The target is a DUF4160 domain-containing protein from Oscillatoriophycideae, and the binder is a nanobody; residues are numbered sequentially along each chain.

Target sequence: MPTVLREQGYRIVIYPNDHQPAHVHVLKAGGEIKVDISKLDEIQVIEVVKMKNKEALTALNLVIKNQKLLLSKWEEIHG

Starting nanobody sequence: EVQLVESGGGLVQPGGSLRLSCTASGMIGVILRMGWYRQAPGNQRELAATIYGAGSTDYADSVKGRFTISRDKNTVYLQMNSLKPEDTAVYYCHLGAYLDVFARYDYWGQGTQVTVSS

Predicted starting complex, target first:
């Protein structure tokens, strides 16, 4: 199971077959947000699918707060 | 409407200390970074210190070892020690935030004067 973090009903996922730049998928209730985590000062949303802005912002905040852990997990999986 | 309210500026002798604070209020969204920029008369506004959402910090070379930035929720602090006359400037609070996941916004405080003089 490629889930690296669960919080507030969200799952943060890193797939083994994903490619650079470092990014994560955040899933909740059939919705998804894909977030580039490769740069500290430039967290960027790549894609949003079936997720309202409030939910997407919550997901984004979880990624921002955990960026260092998520980068570590990315390197563990793809490094 | 996001508002940034700075406090803590003032007049201090060389070698002295000041602590700036800035509180963000309103519909802030998700904070990417908060920080302090400064502008001396006749100069462009320059970064002094920034703190990112994950807790990492970045400082201008001219203030490293003397200034310390920290954040508690929507409030950012700048502890300024060993102040020098060249630190004299208006210090502006800065907020970088997402109000929409695709839209990053930069907000600025009104500024607080720091004067380092004998």
């Amino acid at each position: 199971m490629p889930t690296v973090l669960r919080e507030q009903g969200y799952r943060i996922v890193i797939y083994p077959n994903d490619h650079q730049p470092a990014h994560v998928h955040v899933l909740k209730a059939g919705g998804e947000i894909k977030v580039d985590i490769s740069k500290l000062d430039e967290i960027q949303v790549i894609e949003v699918v079936k997720m309202k802005n409030k939910e997407a912002l919550t997901a984004l905040n979880l990624v921002i707060k955990n960026q260092k852990l998520l980068l570590s997990k990315w390197e563990e999986i793809h490094g | 409407e996001v508002q940034l309210v700075e406090s803590g500026g003032g007049l201090v002798q060389p070698g002295g200390s000041l602590r700036l604070s800035c509180t963000a209020s309103g519909m802030i969204g998700v904070i990417l970074r908060m920080g302090w920029y400064r502008q001396a008369p006749g100069n462009q506004r320059e970064l002094a210190a920034t703190i990112y959402g994950a807790g990492s910090t970045d400082y201008a070379d001219s203030v490293k070892g003397r200034f310390t930035i920290s954040r508690d929720k929507n409030t950012v602090y700048l502890q300024m020690n060993s102040l020098k006359p060249e630190d004299t400037a208006v210090y502006y609070c800065h907020l970088g935030a997402y109000l929409d996941v695709f839209a990053r916004y930069d907000y600025w405080g009104q500024g607080t004067q720091v004067t380092v003089s004998s």

Everything that follows is computed, not measured: the structures are models, each outcome reflects how a structure prediction model rated the interface, and no assay has shown whether any of these designs binds.

Step 1 combined Y98W+D100Y, both in CDR3, the nanobody's third binding loop. In the parent sequence, binder Y98 made a hydrogen bond to the backbone of target I43 and rested against L60 on a target helix. Binder D100 only grazed N53 and L57. Predicted binding was weaker with the pair, so the parent sequence stayed as it was. W98 still reached L60 and added V45, but it no longer had the bond to I43. Nearby, V101 gained V48 and lost L57 and L60. The larger tryptophan may have shifted its neighbors, although Y100 could have contributed too.

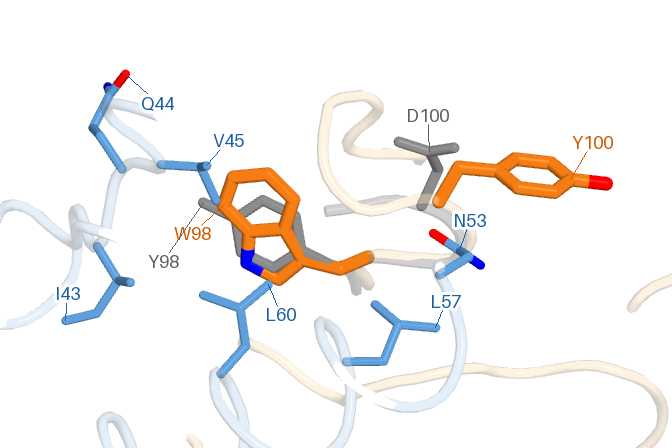
Close-up of Y98W+D100Y beside target residues I43, V45, N53, L57 and L60, with the old side chains in gray, the new ones in orange and the target in blue. Only one of the repeated predictions is pictured each time, with dashes for its possible hydrogen bonds; some don't hold up in repeat predictions, and the text doesn't count them.

Step 2 tried Y98E+R104H on the same parent sequence. Y98 had the contacts just described, while R104, later in CDR3, lay lightly against D41, E42 and I43 in a target loop. The double mutant ranked lower and was set aside. The model did not place either new side chain reliably, so the contacts cannot explain the result. Charge offers a plausible reason: this edge of the target carries the acidic residues D41 and E42, and the pair added a negative charge while replacing arginine with the less reliably positive histidine.

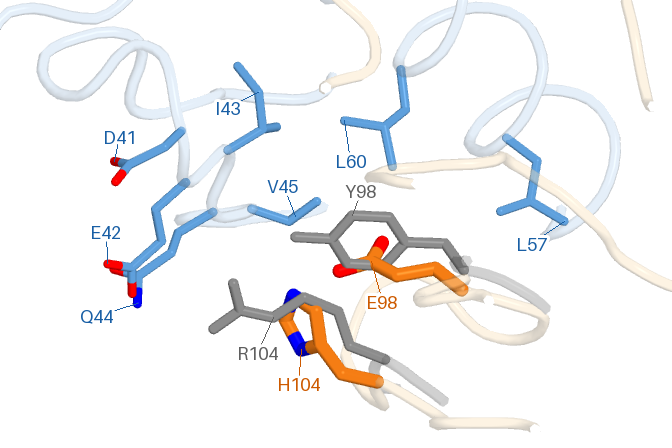
Close-up of Y98E+R104H near target residues D41, E42, I43 and L60.

Step 3 moved to CDR1, the first binding loop, with the single mutation V30L. Binder V30 sat against L57 and N61 on the target helix. Leucine is just as greasy but slightly larger. The modelled interaction got weaker, and valine was kept. L30 had no dependable position in the model; one possibility is that the space beside the helix suits the smaller side chain better.

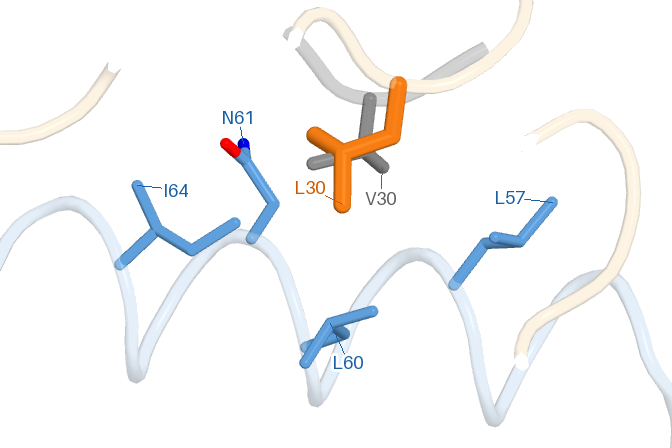
Close-up of V30L facing target residues L57, L60, N61 and I64.

Step 4 paired V30M+A54M. V30 had the same helix contacts, and A54, in the second loop, CDR2, lightly touched target residues I64, K65 and Q67. Predicted binding was much weaker, and the parent sequence remained unchanged. Neither methionine could be placed with confidence. Both are longer than the residues they replaced, and A54M also put a greasy chain near the polar K65 and Q67, but the pair does not show which mutation did more harm.

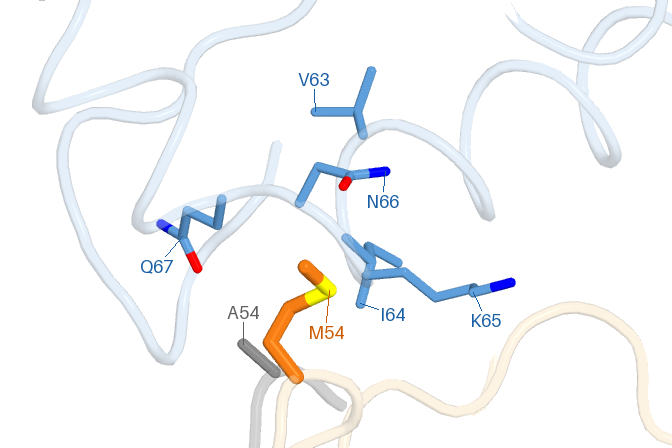
Close-up of A54M, laid onto the earlier design's pose, with target residues I64, K65 and Q67.

Step 5 joined V30L+V101L. V30 met L57 and N61, while V101, in CDR3, nestled among V45, A56, L57 and L60, a greasy patch of the target. This combination ranked lower than the parent sequence and was not kept. The new leucines had no reliable placement, so their contacts could not be compared. Extra bulk at one or both positions may have been the problem.

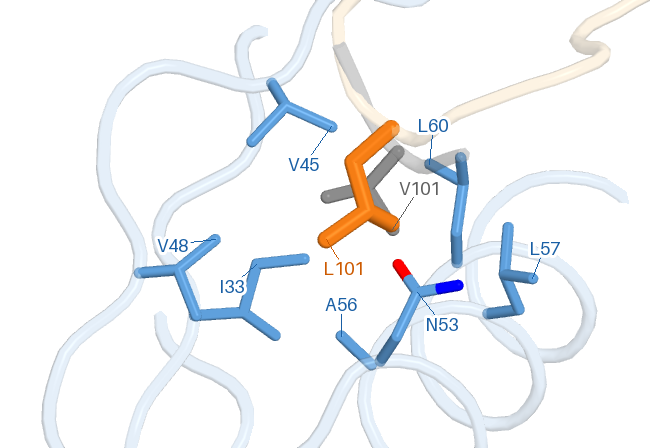
Close-up of V101L among target residues V45, A56, L57 and L60.

Step 6 tested V101L alone, with valine back at position 30. The residue being replaced had the same four greasy neighbors on the target. Predicted binding was again weaker, and V101 stayed. The position of L101 was uncertain, but this mutation was unfavorable by itself. As greasiness was preserved, the larger size of leucine is the likelier reason.

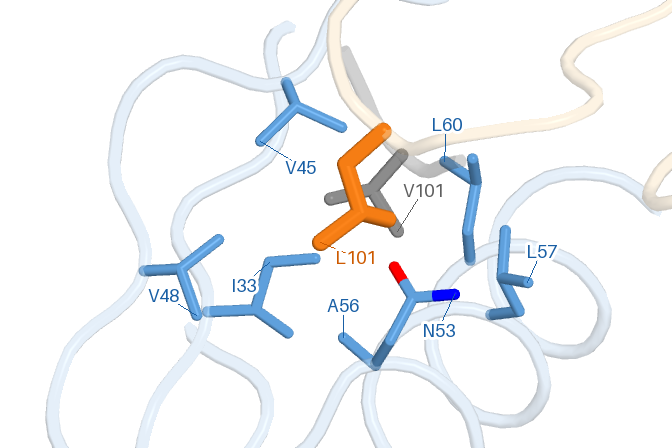
Close-up of V101L, tested alone, with target residues V45, A56, L57 and L60.

Step 7 returned to position 98 with Y98W+D100E. Y98 held the backbone of I43 and touched L60; D100 skimmed N53 and L57. The modelled interaction weakened, leaving the parent sequence in place. W98 met V45 and L60, while E100 kept the faint contacts of D100. Elsewhere, binder L32 lost I43 and V101 lost L57. Since glutamate keeps aspartate's charge, the bulky tryptophan is the stronger suspect, though this pair cannot prove it.

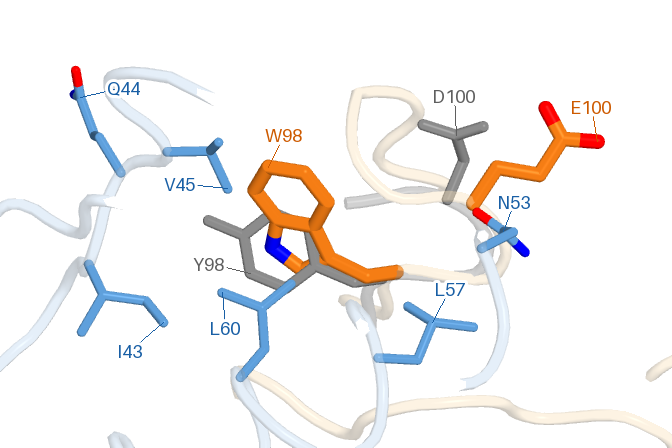
Close-up of Y98W+D100E beside target residues I43, V45, N53, L57 and L60.

Step 8 changed CDR1 and CDR2 together with I31Y+S56A. I31 had slight contact with target I64, and S56 had slight contact with L40. The variant ranked lower, so neither mutation was carried forward. Y31 still brushed I64, A56 now lay near K68, and A54 gained a contact with K65. These small changes do not explain the weaker prediction.

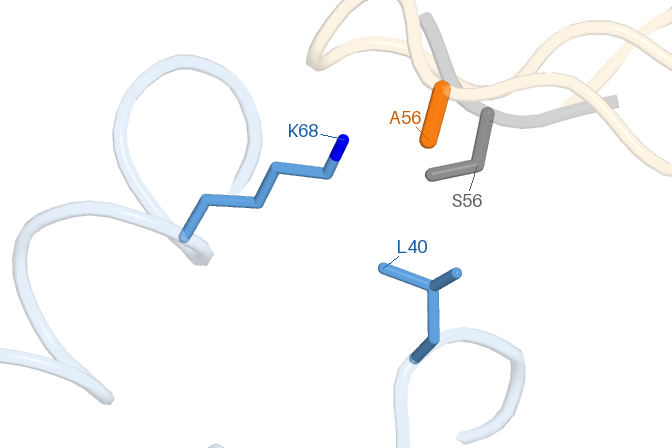
Close-up of S56A near target residues L40 and K68.

Step 9 introduced L32P+D100I. Binder L32, in CDR1, rested against I43 and I64, and D100 remained at the margin near N53 and L57. Predicted binding was weaker, and both original residues were retained. Neither replacement was placed reliably. Proline is smaller than leucine and restricts the backbone, so it may have disturbed CDR1, but the effect of D100I cannot be separated from it.

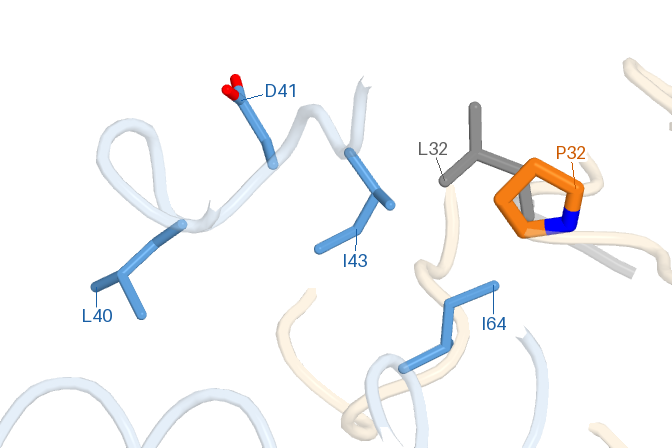
Close-up of L32P with target residues L40, D41, I43 and I64.

Step 10 combined A54N+Y98K. A54 lightly touched I64, K65 and Q67, while Y98 bonded to the backbone of I43 and leaned on L60. This time predicted binding was stronger, and both mutations entered the parent sequence. N54 formed a hydrogen bond to target Q67, a natural match between two polar side chains. K98 kept L60 but gave up the bond to I43; L32 also lost I43, and V101 lost L60. Lysine's positive charge may suit a surface with D41 and E42 nearby, but the two mutations were not tested separately.

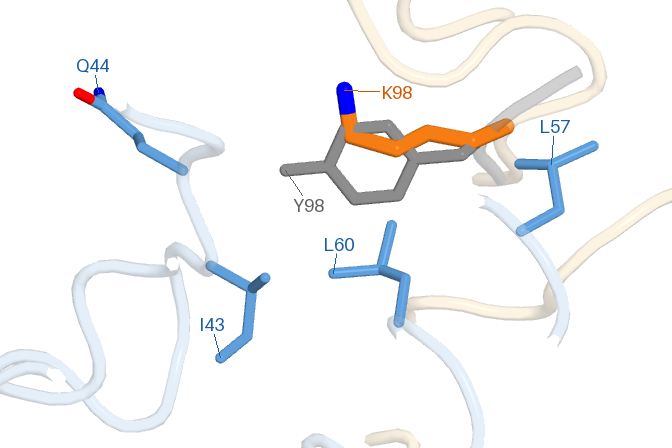
Close-up of Y98K with target residues I43, L57 and L60.

Step 11 applied I31P+R33Y to this new parent sequence. I31 made only slight contact with I64, and R33 had no steady contact with the target. Predicted binding was much weaker, and the pair was rejected. Neither new residue had a trustworthy position. The old contacts were too sparse to explain so large a drop; a CDR1 backbone restricted by proline is one possible cause.

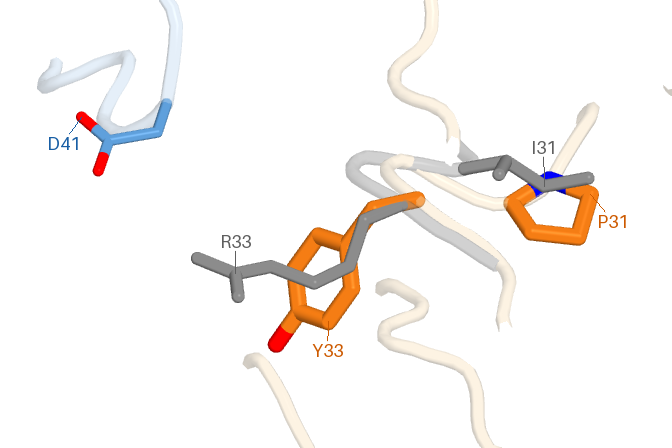
Close-up of I31P+R33Y, laid onto the earlier design's pose, with target residue D41.

Step 12 tried V30T+S56A. V30 pressed against L57 and N61, and S56 now had a hydrogen bond to target K68. The double mutant ranked far lower, so valine and serine stayed. The model gave no clear position for either replacement. Threonine is close to valine in size but more polar, which may suit L57 less well, while alanine cannot make serine's side-chain hydrogen bond. How much each mutation cost is unknown.

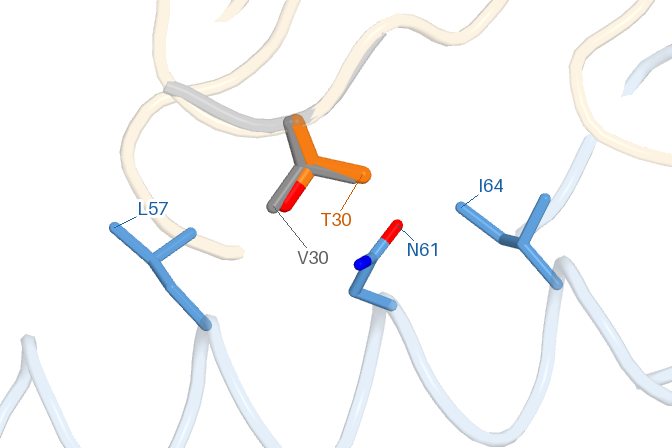
Close-up of V30T, laid onto the earlier design's pose, with target residues L57, N61 and I64.

Step 13 placed a large aromatic ring in CDR3 with V101F. V101 touched A56 and L57, and its backbone hydrogen-bonded to N53. The modelled interaction got weaker, and valine was kept. F101 retained the backbone bond and touched V48, N53 and A56, but K98 lost L60 and F102 lost V48. The ring seems to have gained contacts at its neighbors' expense.

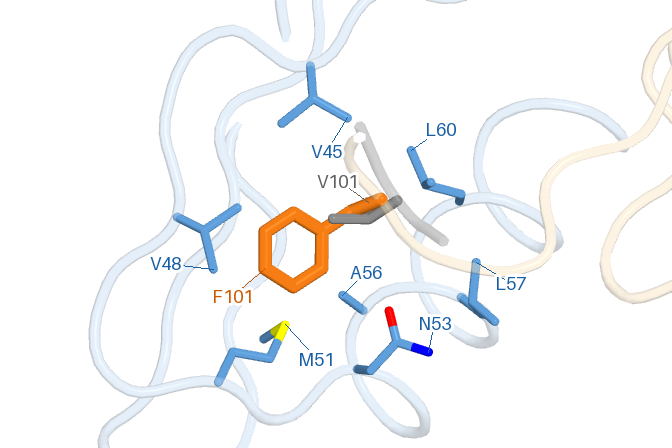
Close-up of V101F beside target residues V48, N53, A56 and L57.

Step 14 was K98W alone. K98 lay along target L60. Predicted binding was weaker, so lysine stayed in the parent sequence. W98 touched both V45 and L60, yet the backbone of L99 lost its hydrogen bond to N53, and F102 lost V45. As with F101, a bulky ring may have displaced the rest of the loop.

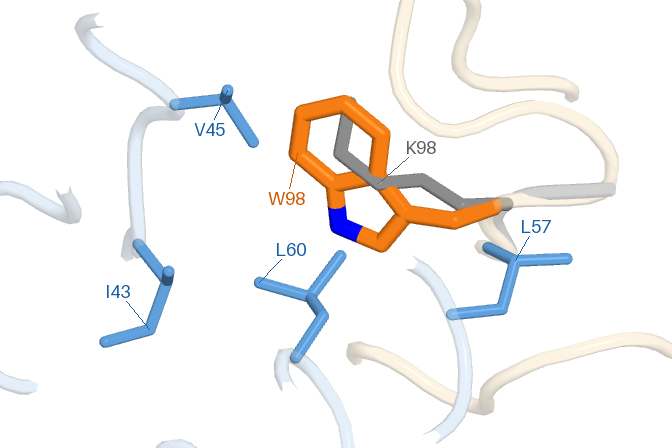
Close-up of K98W with target residues I43, V45, L57 and L60.

Step 15 tested F102L. F102 sat against V45 and V48 on the target's strands. Predicted binding was stronger, and L102 joined the parent sequence. The new side chain itself did less, with only a light touch on V48. Elsewhere, L32 gained contact with E42, and R104 formed a salt bridge with the same glutamate. A smaller residue at 102 may have let the loop settle where these opposite charges could meet.

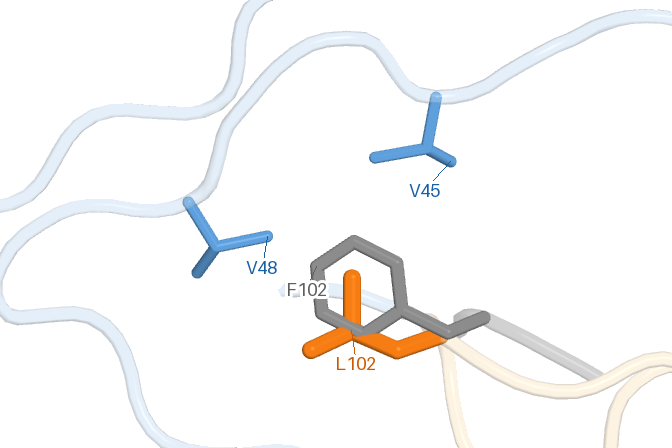
Close-up of F102L beside target residues V45 and V48.

Step 16 changed CDR2 with S56N. S56 lightly touched L40 and K68. The variant ranked lower than the parent sequence, and serine was retained. N56 did form a hydrogen bond to K68, but L32 and R104 both lost E42, including the salt bridge. The new polar bond probably did not make up for those losses.

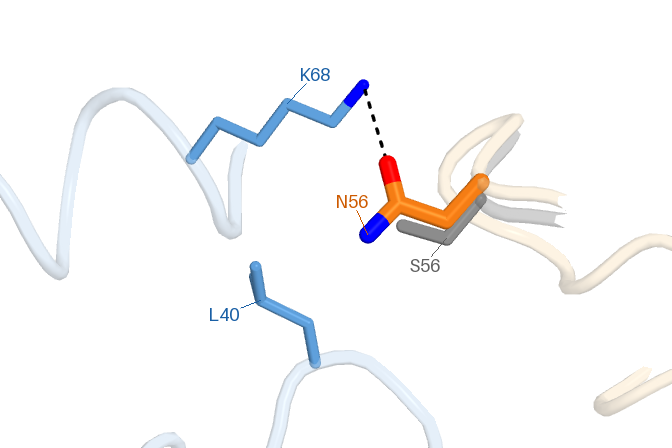
Close-up of S56N with target residues L40 and K68.

Step 17 joined S56N+K98W. S56 had its light contacts with L40 and K68, and K98 rested on L60. Predicted binding was much weaker, and neither mutation was kept. N56 again bonded to K68 and W98 reached V45 and L60, but L32 and R104 lost their packing against E42. Both mutations had been unfavorable alone, and their costs may have added up.

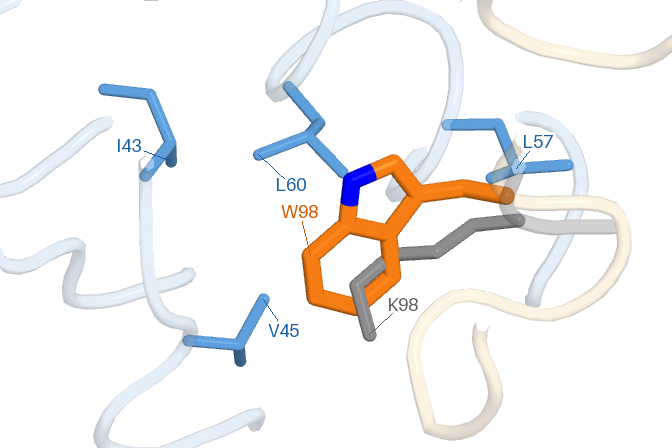
Close-up of K98W, from the pair S56N+K98W, with target residues V45, L57 and L60.

The best design overall was therefore the parent sequence left by step 15, which carries A54N, Y98K and F102L. It ranked far higher than the starting nanobody, though the model was only moderately confident in its interface.

Final nanobody sequence: EVQLVESGGGLVQPGGSLRLSCTASGMIGVILRMGWYRQAPGNQRELAATIYGNGSTDYADSVKGRFTISRDKNTVYLQMNSLKPEDTAVYYCHLGAKLDVLARYDYWGQGTQVTVSS

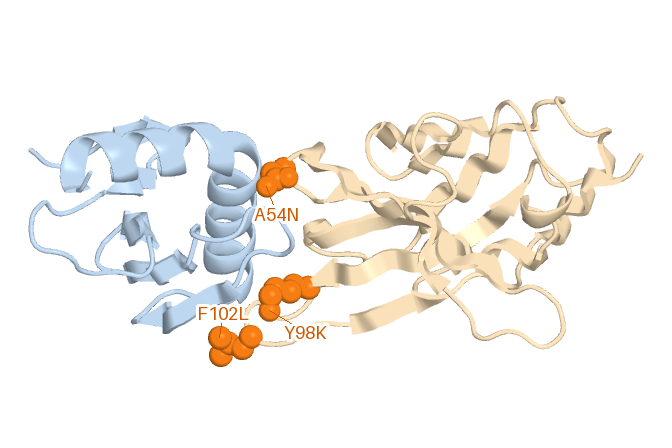
The whole final complex, with the target in pale blue, the nanobody in pale orange and the side chains that differ from the start as orange spheres.

Taken together, the predictions favor a binder that places compact, greasy side chains against the target's helix and polar or positive ones around its rim. Valine is favored at 101, beside A56 and L57: leucine and phenylalanine were each weaker alone. Valine is also favored at 30, against L57; leucine was weaker alone, while methionine and threonine were tested only in pairs. At 102, leucine was preferred to phenylalanine, apparently for its effect on the surrounding loop more than for its own contacts.

Around the rim, asparagine at 54 can bond to Q67 and lysine at 98 can rest on L60, though their benefit was seen only together. Tryptophan at 98 is best avoided, since it accompanied weaker predictions every time, including once alone. Arginine at 104 suits acidic E42; histidine there was tested only alongside Y98E. Serine at 56 was favored over asparagine, and alanine there appeared only in weaker pairs. Proline in CDR1 also looks risky, though it was never tested alone. The broader lesson is that a new contact helps only if the neighboring contacts survive it.